# Mutations at the interface of a nanobody and a DUF3572 domain protein

Target, a DUF3572 domain-containing protein from the Rhizobium/Agrobacterium group: MPREPDYNRRNSADAEETAAAILGWLANEPDMLGRFLALSGLQPNQLRGAVNDPGFLSGMIDFLMGHEPTLLAFCEATGTKPETVAAAWRHYSGPVSGEF

Starting nanobody (VHH): QVQLVESGGGSVQAGGSLRLSCAASGYTSSIYTMGWFRQAPGKEREGVAALRVRDGRAYYADSVKGRFTVSLDNAKNTVYLQMNSLKPEDTALYYCAASEGLPLRKGRPEGYAYWGQGTQVTVSA

Structure prediction before any mutation:
């Protein structure tokens, strides 16, 4: 039976997998990716540096959670349940260290 | 199209308080983030506070944490900046801004599409 640390790692890993799936999906949706970047205050050429920012993943999931048609499109395209995205959103919405 | 109008600026002695208001009108259902910025003469515009409209989560510049509080009145489409323990360094023209998303850097103007004309805050020693 897994230890308490293993359970915590699994929850974090599930959220990280979901975030990676969202990013991979957006990479194949150039108009939507462009919209997300614009709303984030980012130029397209800043994306590579931004993916390492602690607040980037939180903002990306927040973009989906804030627009139901986008969330549902992601879920349909990837077979992901909305509840799984909501769980990842809660994981990244805690005391996120993103700068002001 | 969204219009923003600030009010509540004025002159106050150091240690005093002021409350700024930002009334939003137009297509306000599109607003996801409200921000407060300020610009002193000869300085760059800097972010002060931001609020995520969906849940009221607030974000603050380090220089104002513990002194300023941002809040939202949804019924009036109005965001407030309560400014306590004011210092001469807080003297600036204060702007309200709005975004249809959540900027990565809430204190930078990129990502904010709508801006008010500003309200002056002057803090005398």
């Amino acid at each position: 039976m897994p230890r308490e640390p293993d359970y915590n790692r699994r929850n974090s890993a599930d959220a990280e997998e979901t975030a990676a799936a969202i990013l991979g999906w957006l990479a194949n949706e150039p108009d939507m990716l462009g919209r997300f970047l614009a709303l984030s205050g980012l130029q397209p050429n800043q994306l590579r540096g931004a993916v390492n920012d602690p607040g980037f993943l939180s903002g990306m999931i927040d973009f989906l959670m804030g627009h139901e048609p986008t969330l549902l499109a992601f879920c349909e395209a990837t077979g992901t349940k909305p509840e799984t995205v909501a769980a990842a959103w809660r994981h990244y919405s805690g005391p996120v260290s993103g700068e002001f | 199209q969204v219009q923003l109008v600030e009010s509540g600026g004025g002159s106050v002695q150091a240690g005093g308080s002021l409350r700024l208001s930002c009334a939003a009108s137009g297509y306000t259902s599109s607003i996801y983030t409200m921000g407060w910025f300020r610009q002193a003469p000869g300085k760059e515009r800097e972010g002060v506070a931001a609020l995520r409209v969906r849940d009221g989560r607030a974000y603050y510049a380090d220089s104002v944490k513990g002194r300023f509080t941002v809040s939202l009145d949804n019924a009036k489409n109005t965001v407030y900046l309560q400014m306590n323990s004011l210092k001469p360094e807080d003297t600036a023209l204060y702007y309200c801004a709005a975004s249809e998303g959540l900027p990565l850097r809430k204190g930078r103007p990129e990502g904010y599409a709508y801006w008010g004309q500003g309200t002056q805050v002057t803090v005398s020693a």

The site on the target includes a helix and loop patch around Ser40, Leu42 and Phe56, a helical face bearing Asp62 and Met65, and a tail ending in Glu99 and Phe100. The nanobody's CDR3 loop meets the patch, CDR1 and CDR2 meet the helical face, and both CDR2 and CDR3 reach the tail. Numbering is sequential along each chain and follows no antibody scheme.

None of these binders has been made or assayed, and all structures and outcomes are computed. Each variant is built on the running best, initially the starting nanobody, and compared with it.

## CDR3 and the polar contacts of CDR1 and CDR2

R105P replaces a CDR3 arginine that forms salt bridges with target Asp53 and Glu99. The predicted outcome is a destabilized complex. The variant has no reliable bound position, so any explanation is an inference: proline cannot pair with these acidic side chains, and it also constrains the loop backbone.

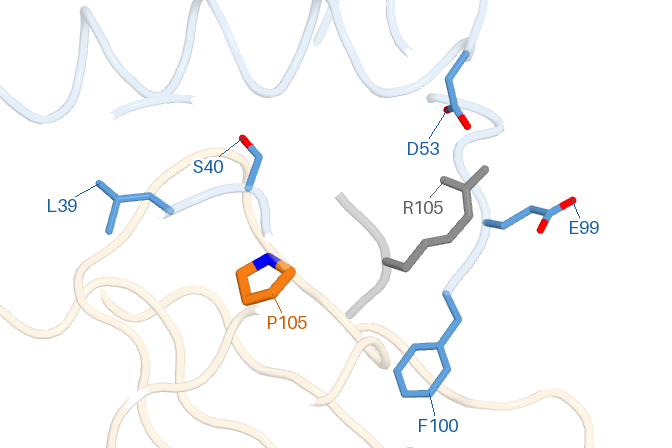
R105P near target Asp53, Glu99 and Phe100, with the old side chain in gray, the new one in orange and target residues in blue. Here and below, any dashes link polar atoms that lie close in one sampled model; a bond that most other predictions lack is treated as absent in the text.

G111L adds a branched side chain at a CDR3 glycine that only grazes target Ala38, Leu39 and Gly41. On this prediction, the mutation would make binding weaker. Its contacts are uncertain, but the position may lack room for leucine or depend on the flexibility of glycine.

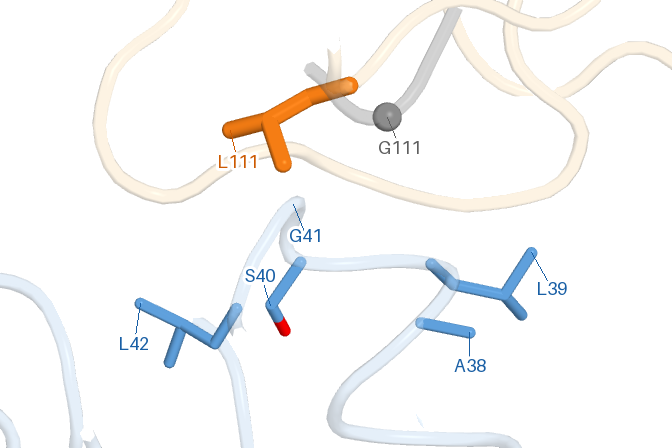
G111L beside target Ala38, Leu39 and Gly41.

Y32F and R57N come together. In the binder, Tyr32 hydrogen-bonds to and lies against target Asp62, while Arg57 hydrogen-bonds to the backbone of target Ser93. When the pair is introduced into the running best, predicted binding is weakened. No dependable complex emerges, and the cause could be the missing hydroxyl, the shorter reach of asparagine or both.

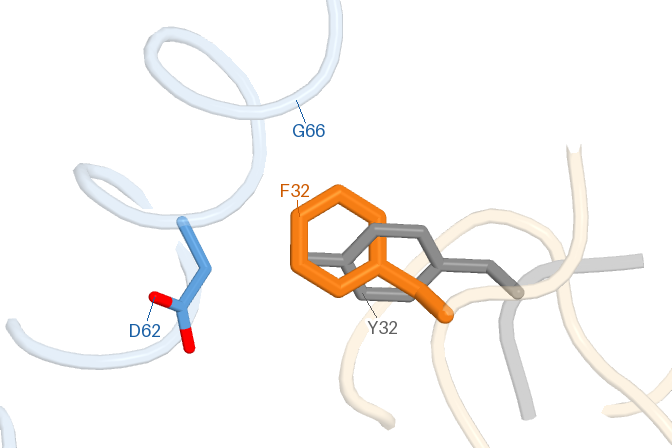
Y32F with target Asp62 and Gly66.

P103V and E110Y both alter CDR3, where Pro103 brushes target Leu39 and Ser40, and Glu110 rests on target Gly41. Per the model, binding moves downward relative to the running best. The docking is uncertain and the effects cannot be separated, although proline may help shape the loop and tyrosine may be too bulky beside Gly41.

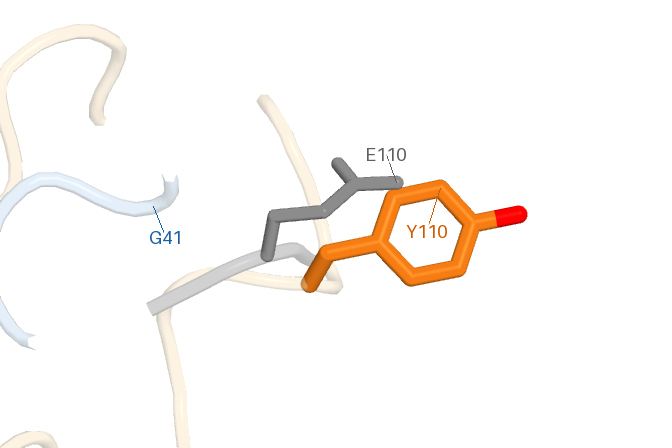
E110Y next to target Gly41.

R54D reverses the charge of a CDR2 arginine that lies against target Met65 and hydrogen-bonds to its backbone. Introduced into the binder, it compromises the predicted affinity. The new contacts are unresolved, but a short, charged aspartate is probably a poor substitute for arginine's aliphatic stem against methionine.

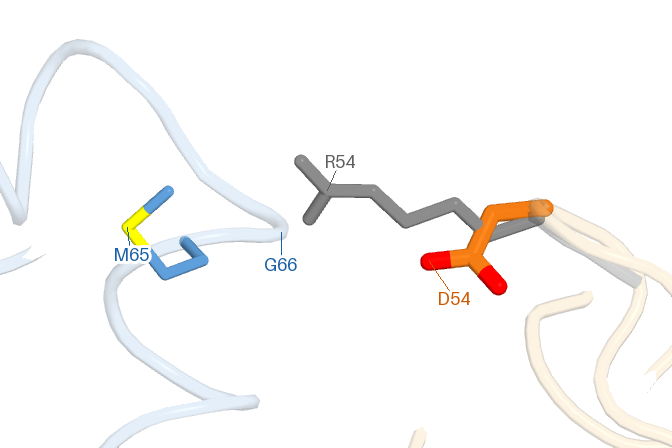
R54D with target Met65 and Gly66.

## The Phe56 patch, the Asp62 helix and the tail

L104F changes a CDR3 leucine that sits against target Leu42, Gly55 and Phe56 and shares a backbone hydrogen bond with target Ser40. The computed outcome is a greatly stabilized complex, and the variant becomes the running best.

Phe104 keeps the backbone bond and contacts target Ser40, Leu42, Ala50, Asp53 and Phe56. Elsewhere, binder Arg52 and Asp55 now meet target Trp89, and Arg52 hydrogen-bonds to target Ser93. A flat ring probably covers this largely nonpolar patch better than leucine does, and may help seat CDR2 as well.

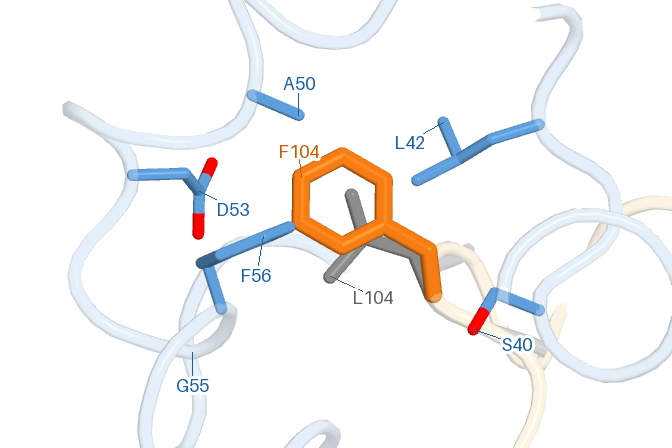
L104F among target Ser40, Leu42, Ala50, Asp53 and Phe56.

Y59L replaces the CDR2 tyrosine that leans on target Phe100. On this prediction, binding would be much weaker. The variant cannot be placed with confidence. Leucine is hydrophobic but may not reproduce the contact between aromatic rings.

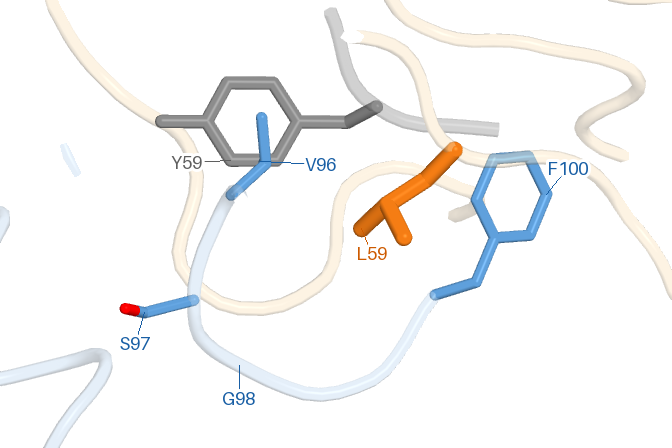
Y59L near target Val96, Gly98 and Phe100.

Y32F, now alone, removes the hydroxyl from binder Tyr32, which hydrogen-bonds to target Asp62 and contacts both it and target Gly66. When it is introduced into the running best, modelled binding is sharply weakened. No trustworthy structure results, but since the ring is retained, the lost hydrogen bond is the likely cause.

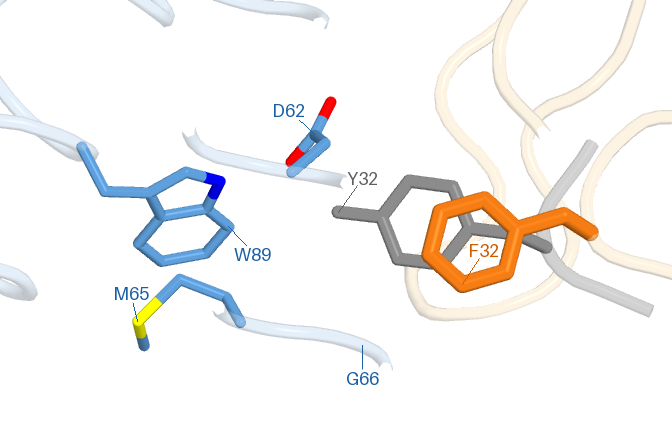
Y32F facing target Asp62, Gly66 and Trp89.

G101Y puts a large ring at a CDR3 glycine in marginal contact with target Leu39. Per the model, binding moves steeply downward. The bound geometry is unsettled, leaving crowding and a distorted loop as possible explanations.

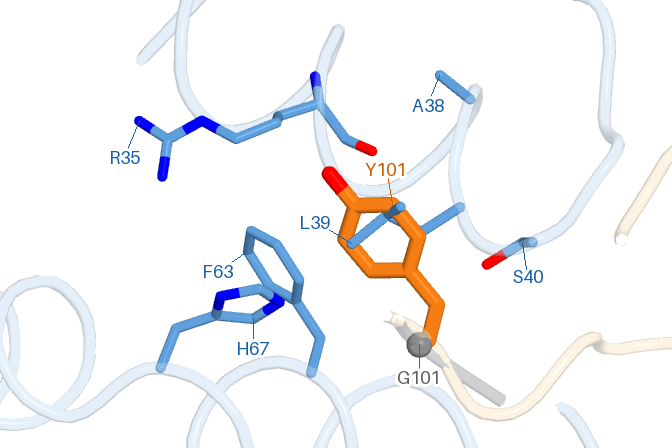
G101Y near target Arg35, Leu39 and Phe63.

G107A adds a methyl group to a CDR3 glycine that scarcely reaches target Phe100. Introduced into the binder, it severely compromises the expected affinity. No reliable arrangement is found, and so slight a contact does not explain the loss. The loop may need a backbone conformation that favors glycine.

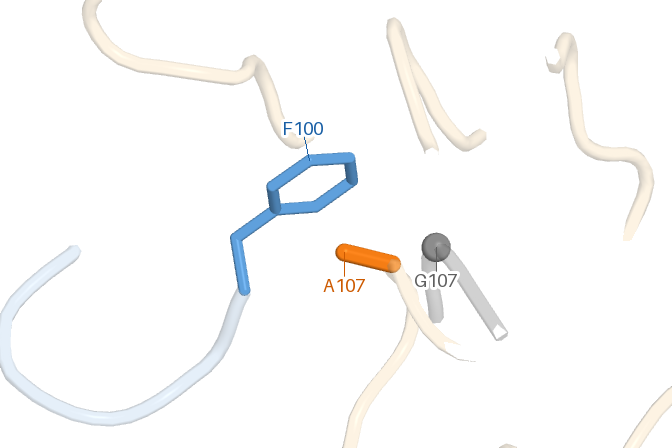
G107A beside target Phe100.

## Around target Met65, Trp89 and Phe56

R54L and F104H alter separate binder loops. Arg54 contacts target Met65 and Trp89 and hydrogen-bonds to the Met65 backbone, while Phe104 covers the patch around target Phe56. The predicted outcome is a stabilized complex, and both mutations are carried forward.

Leu54 loses the hydrogen bond but still lies against Met65 and Trp89, which suit a nonpolar side chain. His104 retains the backbone bond to target Ser40 and the ring's contacts except target Ala50, and binder Glu100 gains contact with target Leu39. Histidine plausibly preserves the flat shape while adding polarity near target Asp53, but neither mutation can be credited alone.

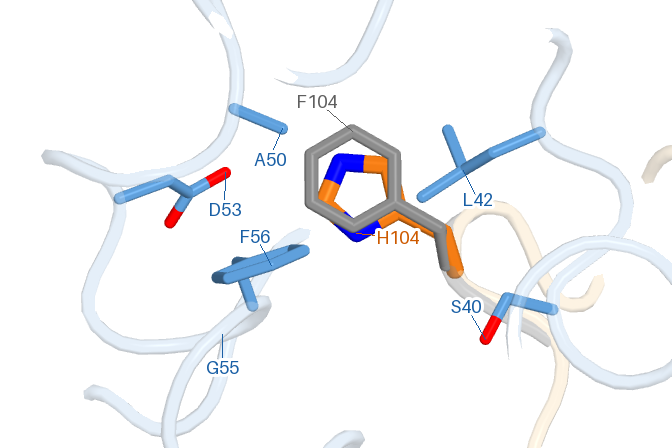
F104H among target Ser40, Leu42, Asp53 and Phe56.

Y32R is paired with G111Q. Binder Tyr32 now hydrogen-bonds to target Asp62 and Trp89, and binder Gly111 skims the target from Ala38 to Gly41. On this prediction, the pair would make binding far weaker. Without a credible bound structure, the loss of tyrosine's bonds cannot be distinguished from the added bulk in CDR3.

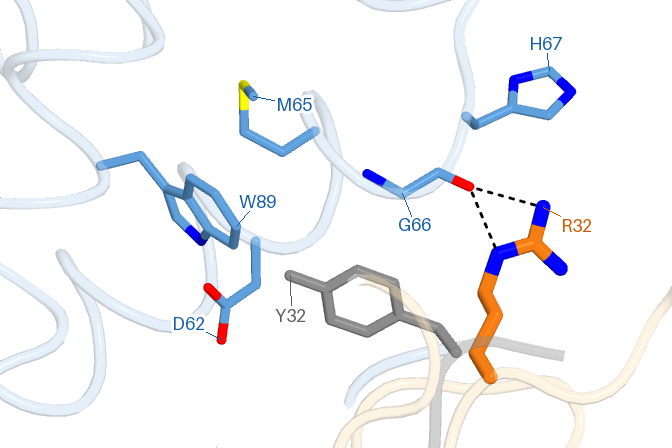
Y32R with target Asp62, Gly66 and Trp89.

R52L accompanies H104L, which restores the original leucine. Binder Arg52 forms a salt bridge with target Asp62, rests on target Trp89 and hydrogen-bonds to target Ser93, while His104 occupies the target's Phe56 patch. When both enter the running best, computed binding is greatly weakened. The new interface is ill defined, and removing either the charge or the ring could contribute.

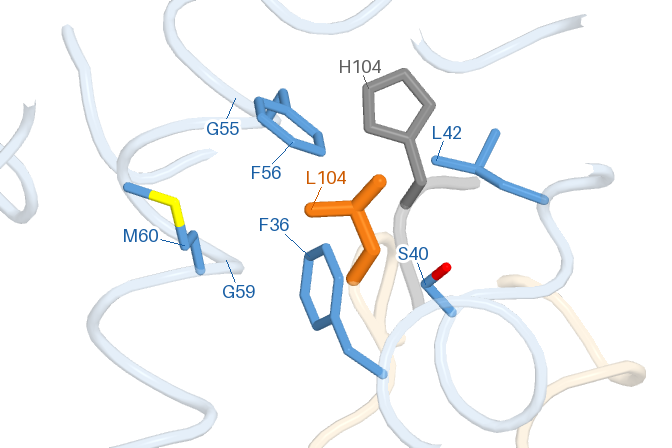
H104L near target Ser40, Leu42 and Phe56.

R52G and G107A remove that same arginine side chain and enlarge the binder glycine at the edge of target Phe100. Per the model, binding moves far downward. The complex is not reliably positioned. G107A is already unfavorable alone in an earlier background, so the cost of R52G cannot be read from this pair.

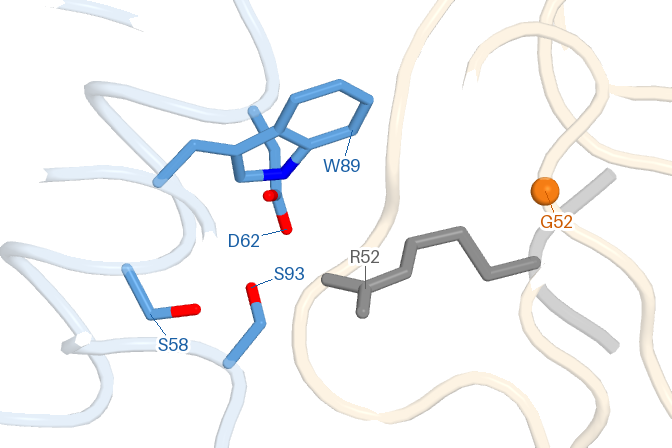
R52G with target Asp62, Trp89 and Ser93.

## Around target Asp62 and Ser40

L102S exchanges a CDR3 leucine lying against target Asp62 for a small polar residue. Introduced into the binder, it gives a greatly improved predicted affinity, and the variant becomes the running best.

Ser102 still touches Asp62 and now hydrogen-bonds to it. A hydroxyl is probably a better neighbor for this carboxylate than a hydrocarbon that shields it from water without offering a partner. Elsewhere, binder Arg57 gains a salt bridge to target Glu99, His104 reaches target Ala50, and Arg105 hydrogen-bonds to the backbone of target Gly98, while binder Glu100 loses its contact with target Leu39.

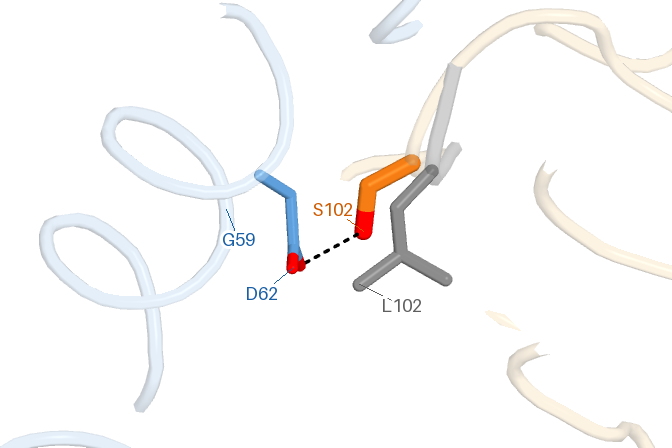
L102S beside target Gly59 and Asp62.

P103H replaces the adjacent CDR3 proline, which only lightly touches target Leu39 and Ser40. The modelled outcome is a strongly destabilized complex. No clear binding mode remains. Proline may matter less for its own contacts than for orienting binder Ser102 and His104 on either side.

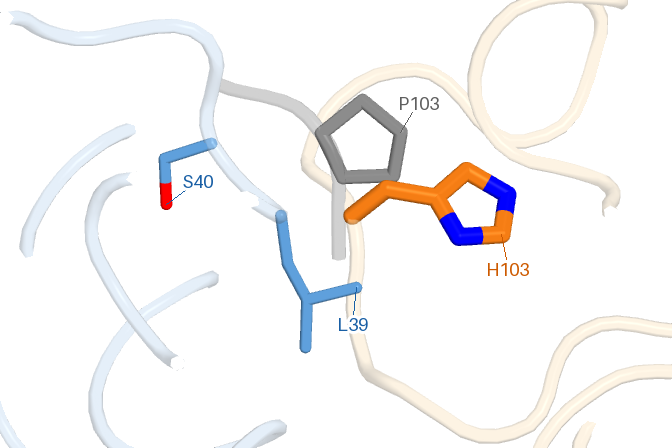
P103H with target Leu39 and Ser40.

Y32R, on its own, replaces the binder tyrosine that hydrogen-bonds to target Asp62 and Trp89 and lies over target Gly66. On this prediction, binding would be much weaker.

Arg32 touches Gly66 and bonds to its backbone, but forms no salt bridge with Asp62 and no bond to Trp89. The salt bridge to target Glu99 passes from binder Arg57 to Arg105, and the recent contacts with target Ala50 and Gly98 disappear. A complementary charge apparently cannot replace a well-placed hydroxyl.

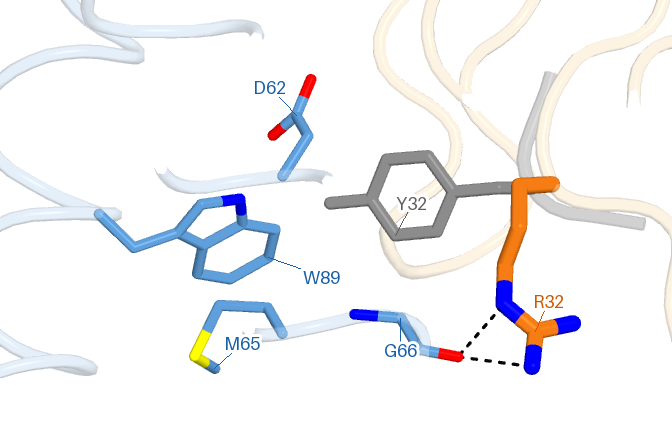
Y32R near target Asp62, Met65, Gly66 and Trp89.

Y32S and D55F shorten the same tyrosine and replace the CDR2 aspartate that rests on target Trp89. When they are introduced into the running best, predicted binding is severely weakened. The contacts cannot be assigned. Serine's hydroxyl probably falls short of tyrosine's partners, although the bulk of binder Phe55 could also be responsible.

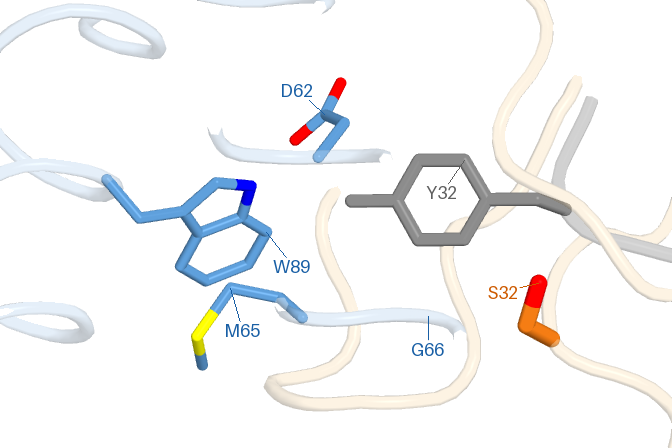
Y32S with target Asp62, Gly66 and Trp89.

R52L, now alone, replaces the binder arginine that engages target Asp62, Trp89 and Ser93. Per the model, binding moves sharply downward relative to the running best.

Leu52 hardly reaches Asp62. Binder Arg57 pairs with that aspartate instead, giving up target Gly94 and Glu99, and binder Leu54 leaves target Met65. New contacts, including a salt bridge from binder Glu100 to target Arg35, do not appear to compensate. Both the length and the charge of arginine seem to matter here.

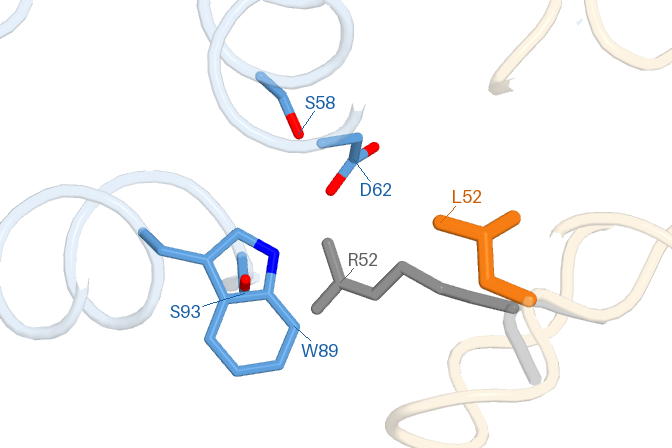
R52L facing target Asp62, Trp89 and Ser93.

## The interface as a whole

The best design overall carries R54L, L102S and L104H, the last reached by way of phenylalanine. It is predicted to bind far better than the starting nanobody, and its interface is modelled with confidence.

Final sequence: QVQLVESGGGSVQAGGSLRLSCAASGYTSSIYTMGWFRQAPGKEREGVAALRVLDGRAYYADSVKGRFTVSLDNAKNTVYLQMNSLKPEDTALYYCAASEGSPHRKGRPEGYAYWGQGTQVTVSA

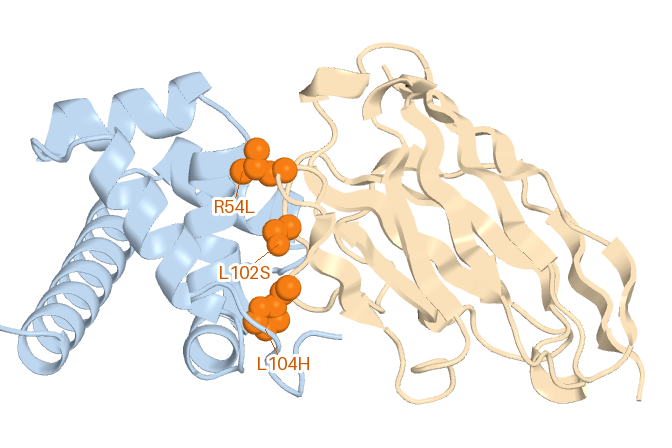
The final complex, with the target in pale blue, the binder in pale orange and side chains that differ from the start as orange spheres.

The predictions favor a binder that surrounds target Asp62 with polar partners: tyrosine at position 32, arginine at 52 and serine at 102. They also favor a flat ring at binder position 104, histidine or phenylalanine, over target Leu42 and Phe56, with its backbone bonded to target Ser40. Binder Leu54 suits target Met65 and Trp89, although its benefit is seen only together with His104. At the tail, binder Tyr59 supplies an aromatic partner for target Phe100, supported by binder Ala61, Arg105 and Lys106, while binder Arg57 pairs with target Glu99.

The predictions disfavor replacing binder Tyr32 with phenylalanine or arginine, and placing leucine at 52 or 59, aspartate at 54 or proline at 105. They also favor keeping Gly101, Pro103, Gly107 and Gly111 in CDR3, which make little contact with the target but may give the loop the shape and clearance it needs.